# Substitutions in a nanobody directed at a bacterial ribose-5-phosphate isomerase

The starting design was a 124-residue nanobody (VHH), modelled against a bacterial ribose-5-phosphate isomerase on a patch of loop, helix and strand residues. All structures and outcomes described here were computed, and none was measured in a binding experiment.

Target sequence: MGAKPRKRTTADAPVRHGHHHVYVIRLDGAVVSHKSFRDANPQHHLLKACVYVGMTGLTPEERFRQHKRGYKSGKYVQQYGERLLPHLYDRYNPMTYREAVLREKRLTAHLRSLGFGVWQN

Starting design: QVQLQESGGGLVQAGGSLRLSCAASGRTDSILHMGWFRQAPGKEREFVAAVSVSYGITYYADSVKGRFTISRDNAKNTVFLQMNSLKPEDTAVYYCAGIPKSSDSPDDNYEVYWGKGTQVTVSS

Here is the predicted structure of the unmutated complex.
């Protein structure tokens, strides 16, 4: 029995496990009017955007719509949320719940190190 | 869209004071913050001070806290930078900056309207 070339299937490609997503929403800069936002962001570079970092078991798009209509909305997100910024998070998704919790914290810290103002719940 | 005109720069001895002004014209209702940046020779442009146009909240770089005061007139089209206890290290071109509301800005940054700059020289 001669050896056959092994067929590469989806099992051999990188597979992302889980159904959780991290996401980033750009906020209107007026959010800096709130002391709690400023206190959380002492290293915010004034020219860098303000953002909200979250995680969800939904798609980021579905979760953003929930925020904007007031359903379990993150602080500041209903009032100040403008749009998703996929280039800041697409490469991480999807994940397990545990991975998303950790990624949310690391992404927040990373964006702050780049000068962004960041809100997370 | 927004034009910014600085004035008040000049030469001053260390320990002295200057007051910079910046008048904004054009679409001034689109501005979120007004403020000042500075650039010394061979250095990158750095933040100095800003004020939120609608909320009056002030921001200062650590290097100028307690010496510089940013203020805005009641007409909200002009900001001032009172610079006291000036040091030779404050020597730079000072640029007025207008930061628009975010709906007009790129994803990762707020767009900035820059003035032409005014020279401040502090001699020892």
């Amino acid at each position: 029995m001669g050896a056959k070339p092994r067929k590469r299937t989806t099992a051999d490609a990188p597979v992302r496990h889980g159904h959780h997503h991290v996401y980033v929403i750009r906020l209107d800069g007026a959010v800096v009017s709130h002391k709690s936002f400023r206190d959380a962001n002492p290293q915010h570079h004034l020219l860098k955007a303000c953002v909200y970092v979250g995680m969800t078991g939904l798609t980021p798009e579905e979760r953003f719509r929930q925020h904007k209509r007031g359903y379990k909305s993150g602080k500041y997100v209903q009032q100040y949320g403008e749009r998703l910024l996929p280039h800041l998070y697409d490469r991480y998704n999807p994940m397990t719940y545990r991975e998303a919790v950790l990624r949310e914290k690391r992404l927040t810290a990373h964006l702050r190190s780049l000068g962004f103002g960041v809100w997370q719940n | 869209q927004v034009q910014l005109q600085e004035s008040g720069g000049g030469l001053v001895q260390a320990g002295g004071s200057l007051r910079l002004s910046c008048a904004a014209s054009g679409r001034t209702d689109s501005i979120l913050h007004m403020g000042w940046f500075r650039q010394a020779p061979g250095k990158e442009r750095e933040f100095v001070a800003a004020v939120s146009v609608s909320y009056g909240i002030t921001y200062y770089a650590d290097s100028v806290k307690g010496r510089f005061t940013i203020s805005r007139d009641n007409a909200k089209n002009t900001v001032f930078l009172q610079m006291n206890s000036l040091k030779p290290e404050d020597t730079a071109v000072y640029y007025c900056a207008g930061i628009p509301k975010s709906s007009d800005s790129p994803d990762d940054n707020y767009e900035v309207y820059w003035g032409k700059g005014t020279q401040v020289t502090v001699s020892s």

Residues are numbered sequentially along each chain, without an antibody numbering scheme. CDR3 supplied most of the starting interface. Its backbone hydrogen-bonded to target R26 and R83, its D107 formed a salt bridge with R83, and its D108 and Y110 paired main chain to main chain with target A49 and L47, respectively. Binder H33, F47, I99 and V112 gathered around the target's L46 and L47. Binder L32, Y55 and I57 lay along the helical target residues G29, A30, S33 and R38.

Each variant was built from and compared with the reference, the best design up to that point.

## S102R

The predicted effect of S102R, in CDR3, was negative, and the starting design remained the reference. The serine had hydrogen-bonded to target E82, whereas the arginine variant could not be placed reliably. Although arginine can pair with glutamate, it may have been too long for a site that a small hydroxyl already reached.

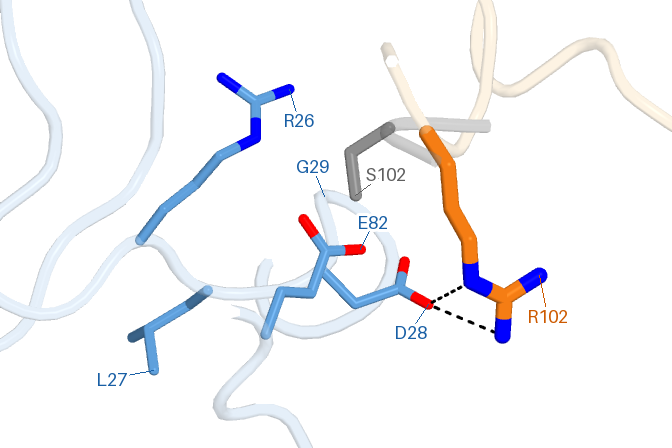
Close-up of S102R, with the old side chain in gray, the new one in orange, and target R26, L27, D28, G29 and E82 in blue. Each close-up shows one of several predicted models, with close polar atoms joined by dashes; the text follows the consensus of the predictions, so the two can differ.

## P106D

With P106D in CDR3, the nanobody was predicted to bind more tightly, and this variant became the reference. Position 106 kept its backbone hydrogen bond to target R26. The gains lay nearby, where target R83 acquired a hydrogen bond from the backbone of binder S103 and a salt bridge with binder D104. Removing the rigid proline may have let the loop settle around that arginine.

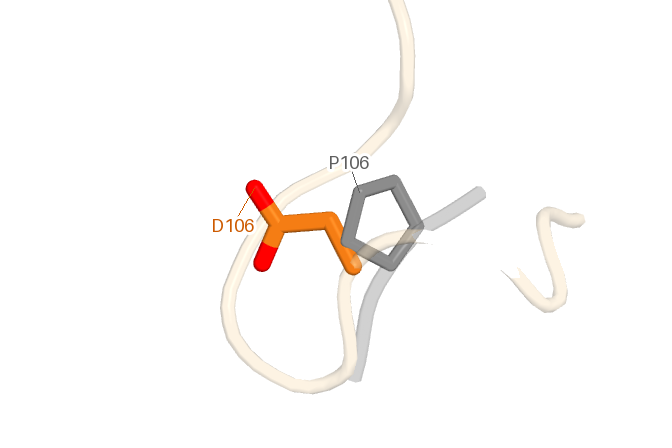
Close-up of P106D, with no target residue near enough to be drawn.

## I57K

The CDR2 substitution I57K had a positive predicted effect and was carried forward. The isoleucine had rested against target S33, while the lysine only grazed target R38. Binder L32 traded target A30 for V32, and binder Y55 gained contact with target V32 and R38. Since the lysine itself did little at the interface, the benefit may have come from better seating of its neighbours on the helical surface.

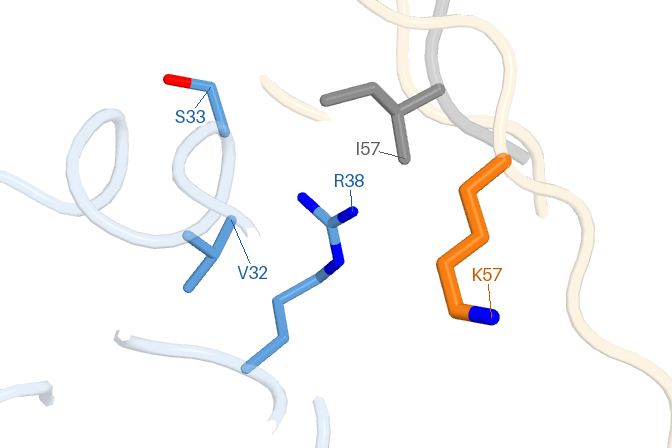
I57K with target V32, S33 and R38.

## S54Y + D107E + N109Y

A variant combining S54Y in CDR2 with D107E and N109Y in CDR3 was predicted to bind far more weakly and was dropped. In the reference, S54 had lightly brushed target S33, and the backbones of D107 and N109 had bonded to target R26. D107 had also paired with target R83 and lain against L85 and H87. No dependable binding arrangement emerged for the variant. Lengthening the acid could have disturbed its salt bridge, but that effect could not be separated from those of the new tyrosines.

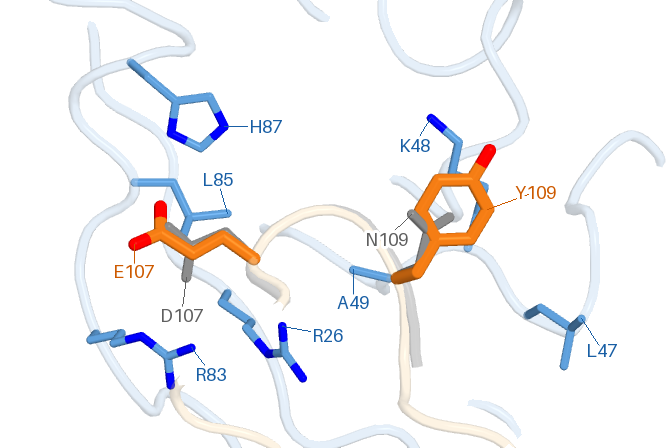
D107E and N109Y with target R26, L47, K48, A49, R83, L85 and H87.

## S103D

For S103D, in CDR3, the predicted effect was negative, so serine was retained. The backbone hydrogen bond at this position moved from target R83 to R26, and binder S102 came against target D28. The aspartate formed no salt bridge with either arginine, suggesting that it added an unpaired charge to an already acidic loop.

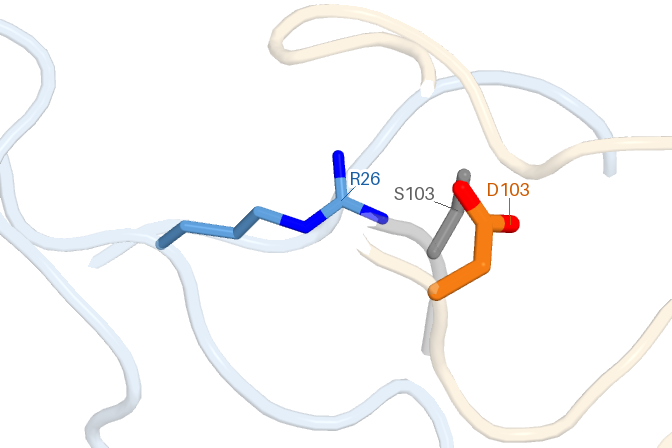
S103D with target R26.

## N109W

N109W, in CDR3, left predicted binding essentially unchanged, and the reference stood. The asparagine's backbone hydrogen bond to target R26 gave way to contact between the tryptophan and target L47 and K48. The new nonpolar contact may have roughly compensated for the lost bond.

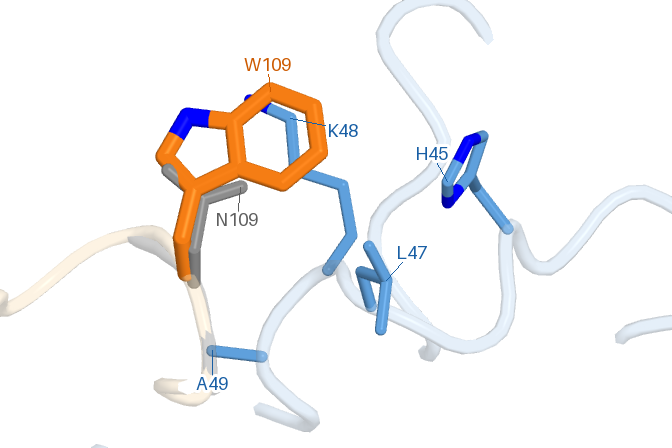
N109W with target H45, L47, K48 and A49.

## Y110L

The CDR3 variant Y110L was predicted to bind more tightly and took over as the reference. The tyrosine had contacted target R26, G29, K48 and A49 and hydrogen-bonded to the backbones of L27, G29 and C50. Leucine gave these up, but kept the main-chain bond with target L47 and rested against that residue. Binder N109 also gained a hydrogen bond to target K48. The contacts did not readily explain the improvement, although the smaller side chain may have fitted with less strain.

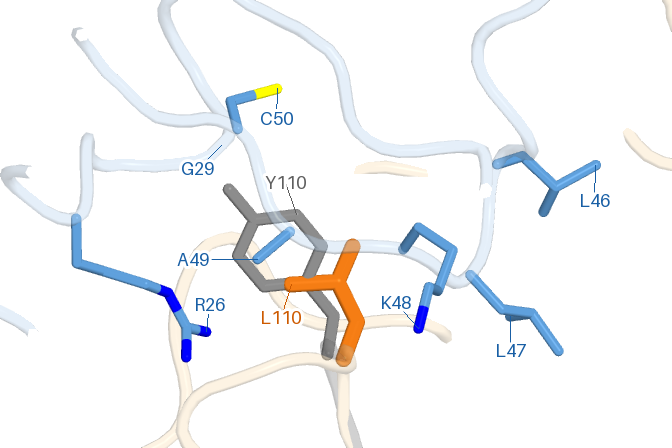
Y110L with target R26, G29 and L46 through C50.

## N109E

The predicted effect of N109E was strongly negative, and the substitution was not kept. Asparagine had bonded to target K48 and, through its backbone, to target R26, whereas glutamate merely lay against K48. The nanobody shifted on the target: binder D106 lost its bond to R26, and binder D107 lost both its salt bridge with target R83 and its contact with L85. Another negative charge directly after a run of aspartates may have distorted CDR3.

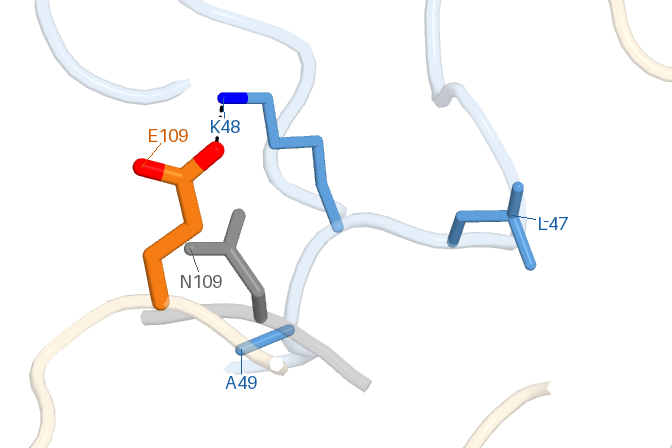
N109E with target L47, K48 and A49.

## L110D

With L110D, the nanobody was predicted to bind much more weakly, so leucine stayed. That residue had met target L47 through both nonpolar contact and a main-chain hydrogen bond, and the aspartate variant had no well-defined placement. A carboxylate is costly to remove from water, which probably made it a poor neighbour for the target leucine.

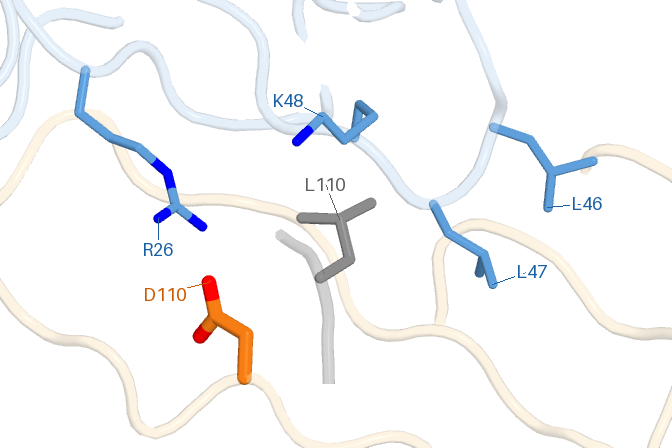
L110D laid onto the earlier design's pose, with target R26, L46, L47 and K48.

## Y55L + S102D + D108L

Together, Y55L in CDR2 and S102D and D108L in CDR3 had a large negative predicted effect, and none was retained. Y55 had covered target V32, S33 and R38, and S102 had bonded to target E82. D108 had paired with the backbone of target A49, bonded to H87 and touched F116. The variant's position on the target was uncertain. Loss of the aromatic ring, repulsion between D102 and target E82, and loss of the bond to H87 were all plausible causes, but none was tested alone.

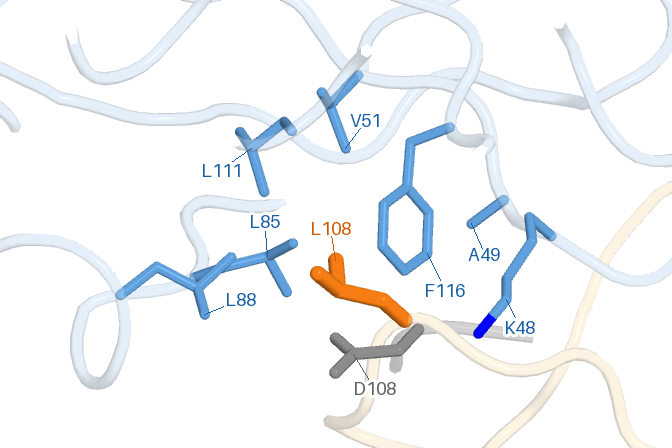
D108L with nearby target residues, including K48, A49, L85, L88 and F116.

## N109Y

N109Y was about neutral for predicted binding and did not replace the reference. The tyrosine lay against target L47 and K48, in place of the asparagine's hydrogen bonds to R26 and K48. As with tryptophan, an aromatic ring appeared to be an even trade. This hinted that N109Y alone did not account for the outcome of S54Y + D107E + N109Y, although the reference had since changed.

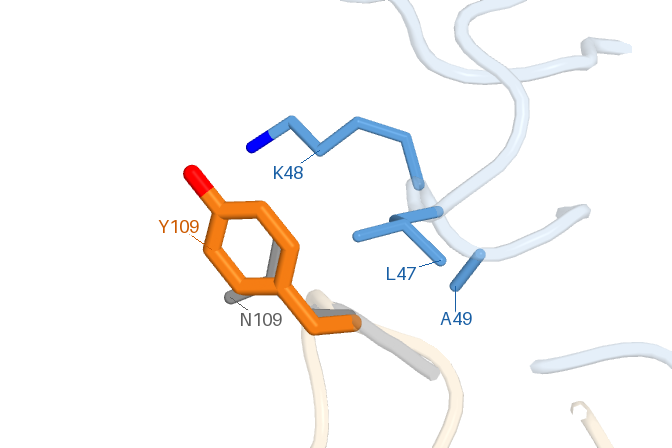
N109Y with target L47, K48 and A49.

## L32N + H33Y + K101R

The variant carrying L32N and H33Y in CDR1 and K101R in CDR3 was predicted to bind more tightly, and all three entered the reference. N32 exchanged leucine's contacts with target G29 and V32 for a hydrogen bond to the G29 backbone. Y33 lay against target L46, as histidine had. R101 preserved lysine's main-chain bond with G29, while adding a salt bridge with target D28 and contact along D28, G29 and A30.

Elsewhere, binder S103 gained a backbone bond to target R26, binder L110 reached target K48, and binder Y55 left target S33. The new polar interactions seemed well matched to the acid and accessible backbone of this target segment, but no single substitution could be credited.

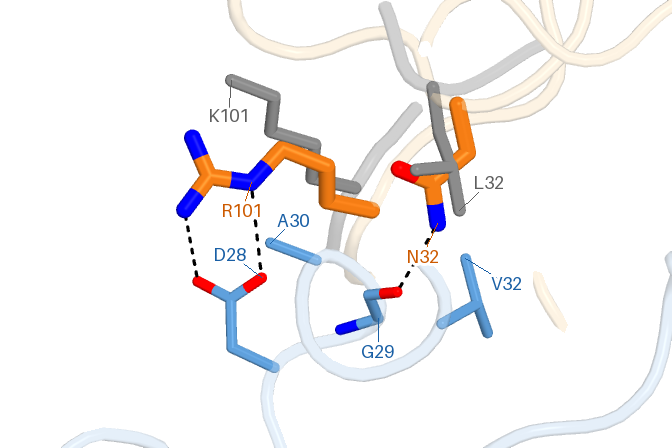
K101R and L32N with target D28, G29, A30 and V32.

## N109E on the updated reference

Introduced into this reference, N109E had a strongly negative predicted effect and was discarded. The glutamate turned the hydrogen bond with target K48 into a salt bridge. However, binder R101 lost its close packing with target D28 and A30, and binder D106 again lost its bond to target R26. A favorable local charge pair was apparently outweighed by disruption along the rest of the loop.

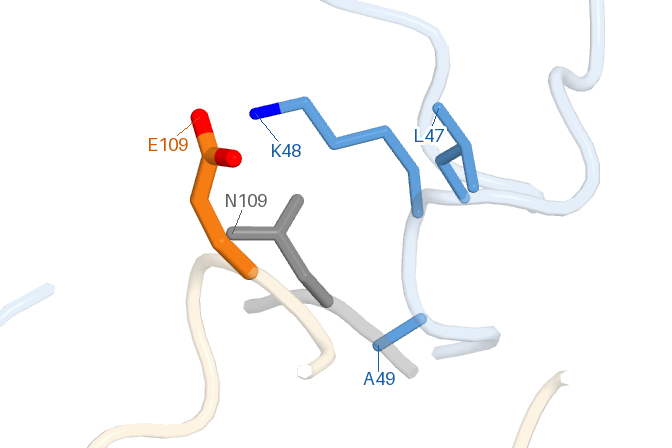
N109E beside target L47, K48 and A49.

## K57I + R101K + N109E

Pairing the reversions K57I and R101K with N109E gave a variant predicted to bind far more weakly, and the reference was unchanged. K57 had made no consistent target contact, and I57 only skimmed target R38. K101 kept the main-chain bond with target G29 but lacked arginine's salt bridge and packing. E109 made only marginal contact with target L47 and K48, where asparagine had bonded to K48.

Binder Y33 gained contact with target V32, but binder S103 and D106 lost their bonds to target R26, and binder D108 its bond to target H87. Because N109E alone had been very unfavorable, the cost of the reversions could not be judged.

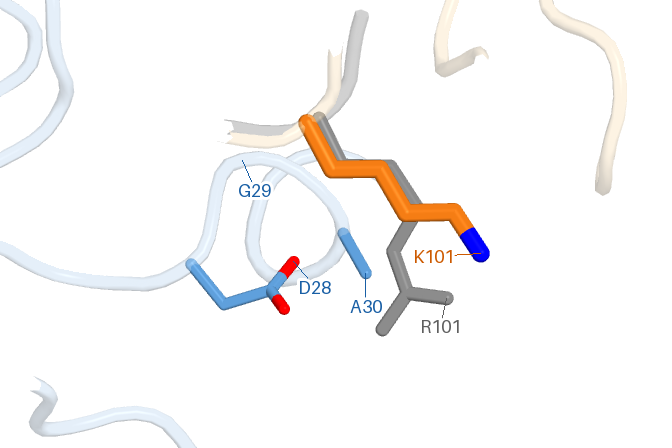
R101K with target D28, G29 and A30.

## D107S

The predicted effect of D107S, in CDR3, was large and negative, so aspartate was kept. D107 had formed a salt bridge with target R83, bonded through its backbone to R26, and sat against L85 and H87. The serine variant found no reliable arrangement on the target. Serine is shorter and uncharged, so loss of the salt bridge was a likely cause.

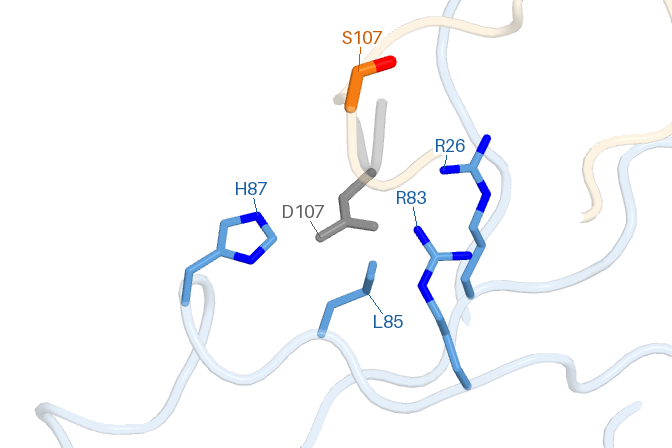
D107S with target R26, R83, L85 and H87.

## N32D + Y59F + D108E

N32D + Y59F + D108E, with one substitution in each CDR, was predicted to bind much more weakly and was set aside. N32 had bonded to the backbone of target G29, Y59 had contacted target L46, and D108 had engaged target A49, H87 and F116. The modelled complex was too uncertain to show new contacts. An acid near target D28 or a longer side chain at binder position 108 could have been responsible, and removal of the Y59 hydroxyl could not be ruled out.

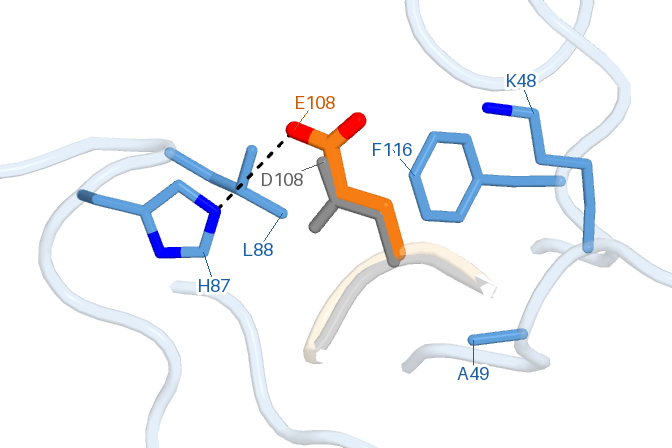
D108E with target K48, A49, H87, L88 and F116.

## Y55T

Y55T, in CDR2, sharply weakened predicted binding and was not adopted. The tyrosine had spanned target V32 and R38, and the threonine variant could not be positioned with confidence. A short, branched side chain probably could not cover the helical surface as the ring had.

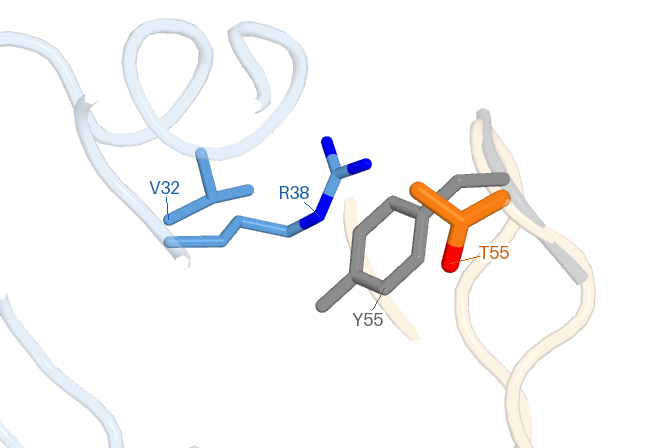
Y55T laid onto the earlier design's pose, with target V32 and R38.

## L32N + H33Y + I57K + K101R + P106D + Y110L

The best design overall carried these six substitutions. It was predicted to bind far more tightly than the starting design, and its interface was modelled with confidence.

Final design: QVQLQESGGGLVQAGGSLRLSCAASGRTDSINYMGWFRQAPGKEREFVAAVSVSYGKTYYADSVKGRFTISRDNAKNTVFLQMNSLKPEDTAVYYCAGIPRSSDSDDDNLEVYWGKGTQVTVSS

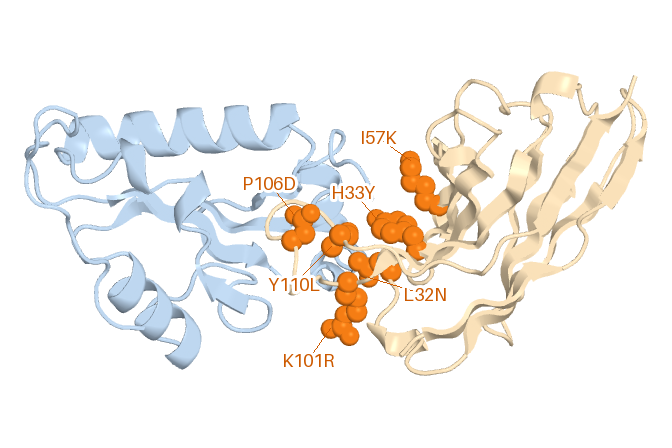
The whole final complex, with the target in pale blue, the binder in pale orange and the side chains that differ from the start as orange spheres.

The predictions favored a CDR3 whose backbone bonded to target R26, G29, L47, A49 and R83, with acids at specific positions. Binder D104 and D107 paired with target R83, and binder D108 bonded to target H87. Of these, only D107 was tested alone. Aspartate was also preferred to proline at binder position 106, while small, neutral serines suited 102 and 103.

Around target L46 and L47, the favored design presented nonpolar and aromatic side chains: Y33, F37, F47, Y59, I99 and L110, with leucine preferred to tyrosine at 110. It covered target V32 and R38 with the ring of Y55, and lysine was preferred to isoleucine at nearby position 57. It met target D28 and G29 with a basic R101 and a polar N32, which were supported only as a set with Y33.

The predictions argued against arginine at binder position 102, threonine at 55, loss of the charge at 107, and acids at 103, 109 or 110. Position 109 accepted asparagine or an aromatic ring, but glutamate was disfavored even when it paired with target K48. A nearby opposite charge was therefore not enough to justify a substitution, and the predictions favored keeping the CDR3 network around target R26 and R83 intact.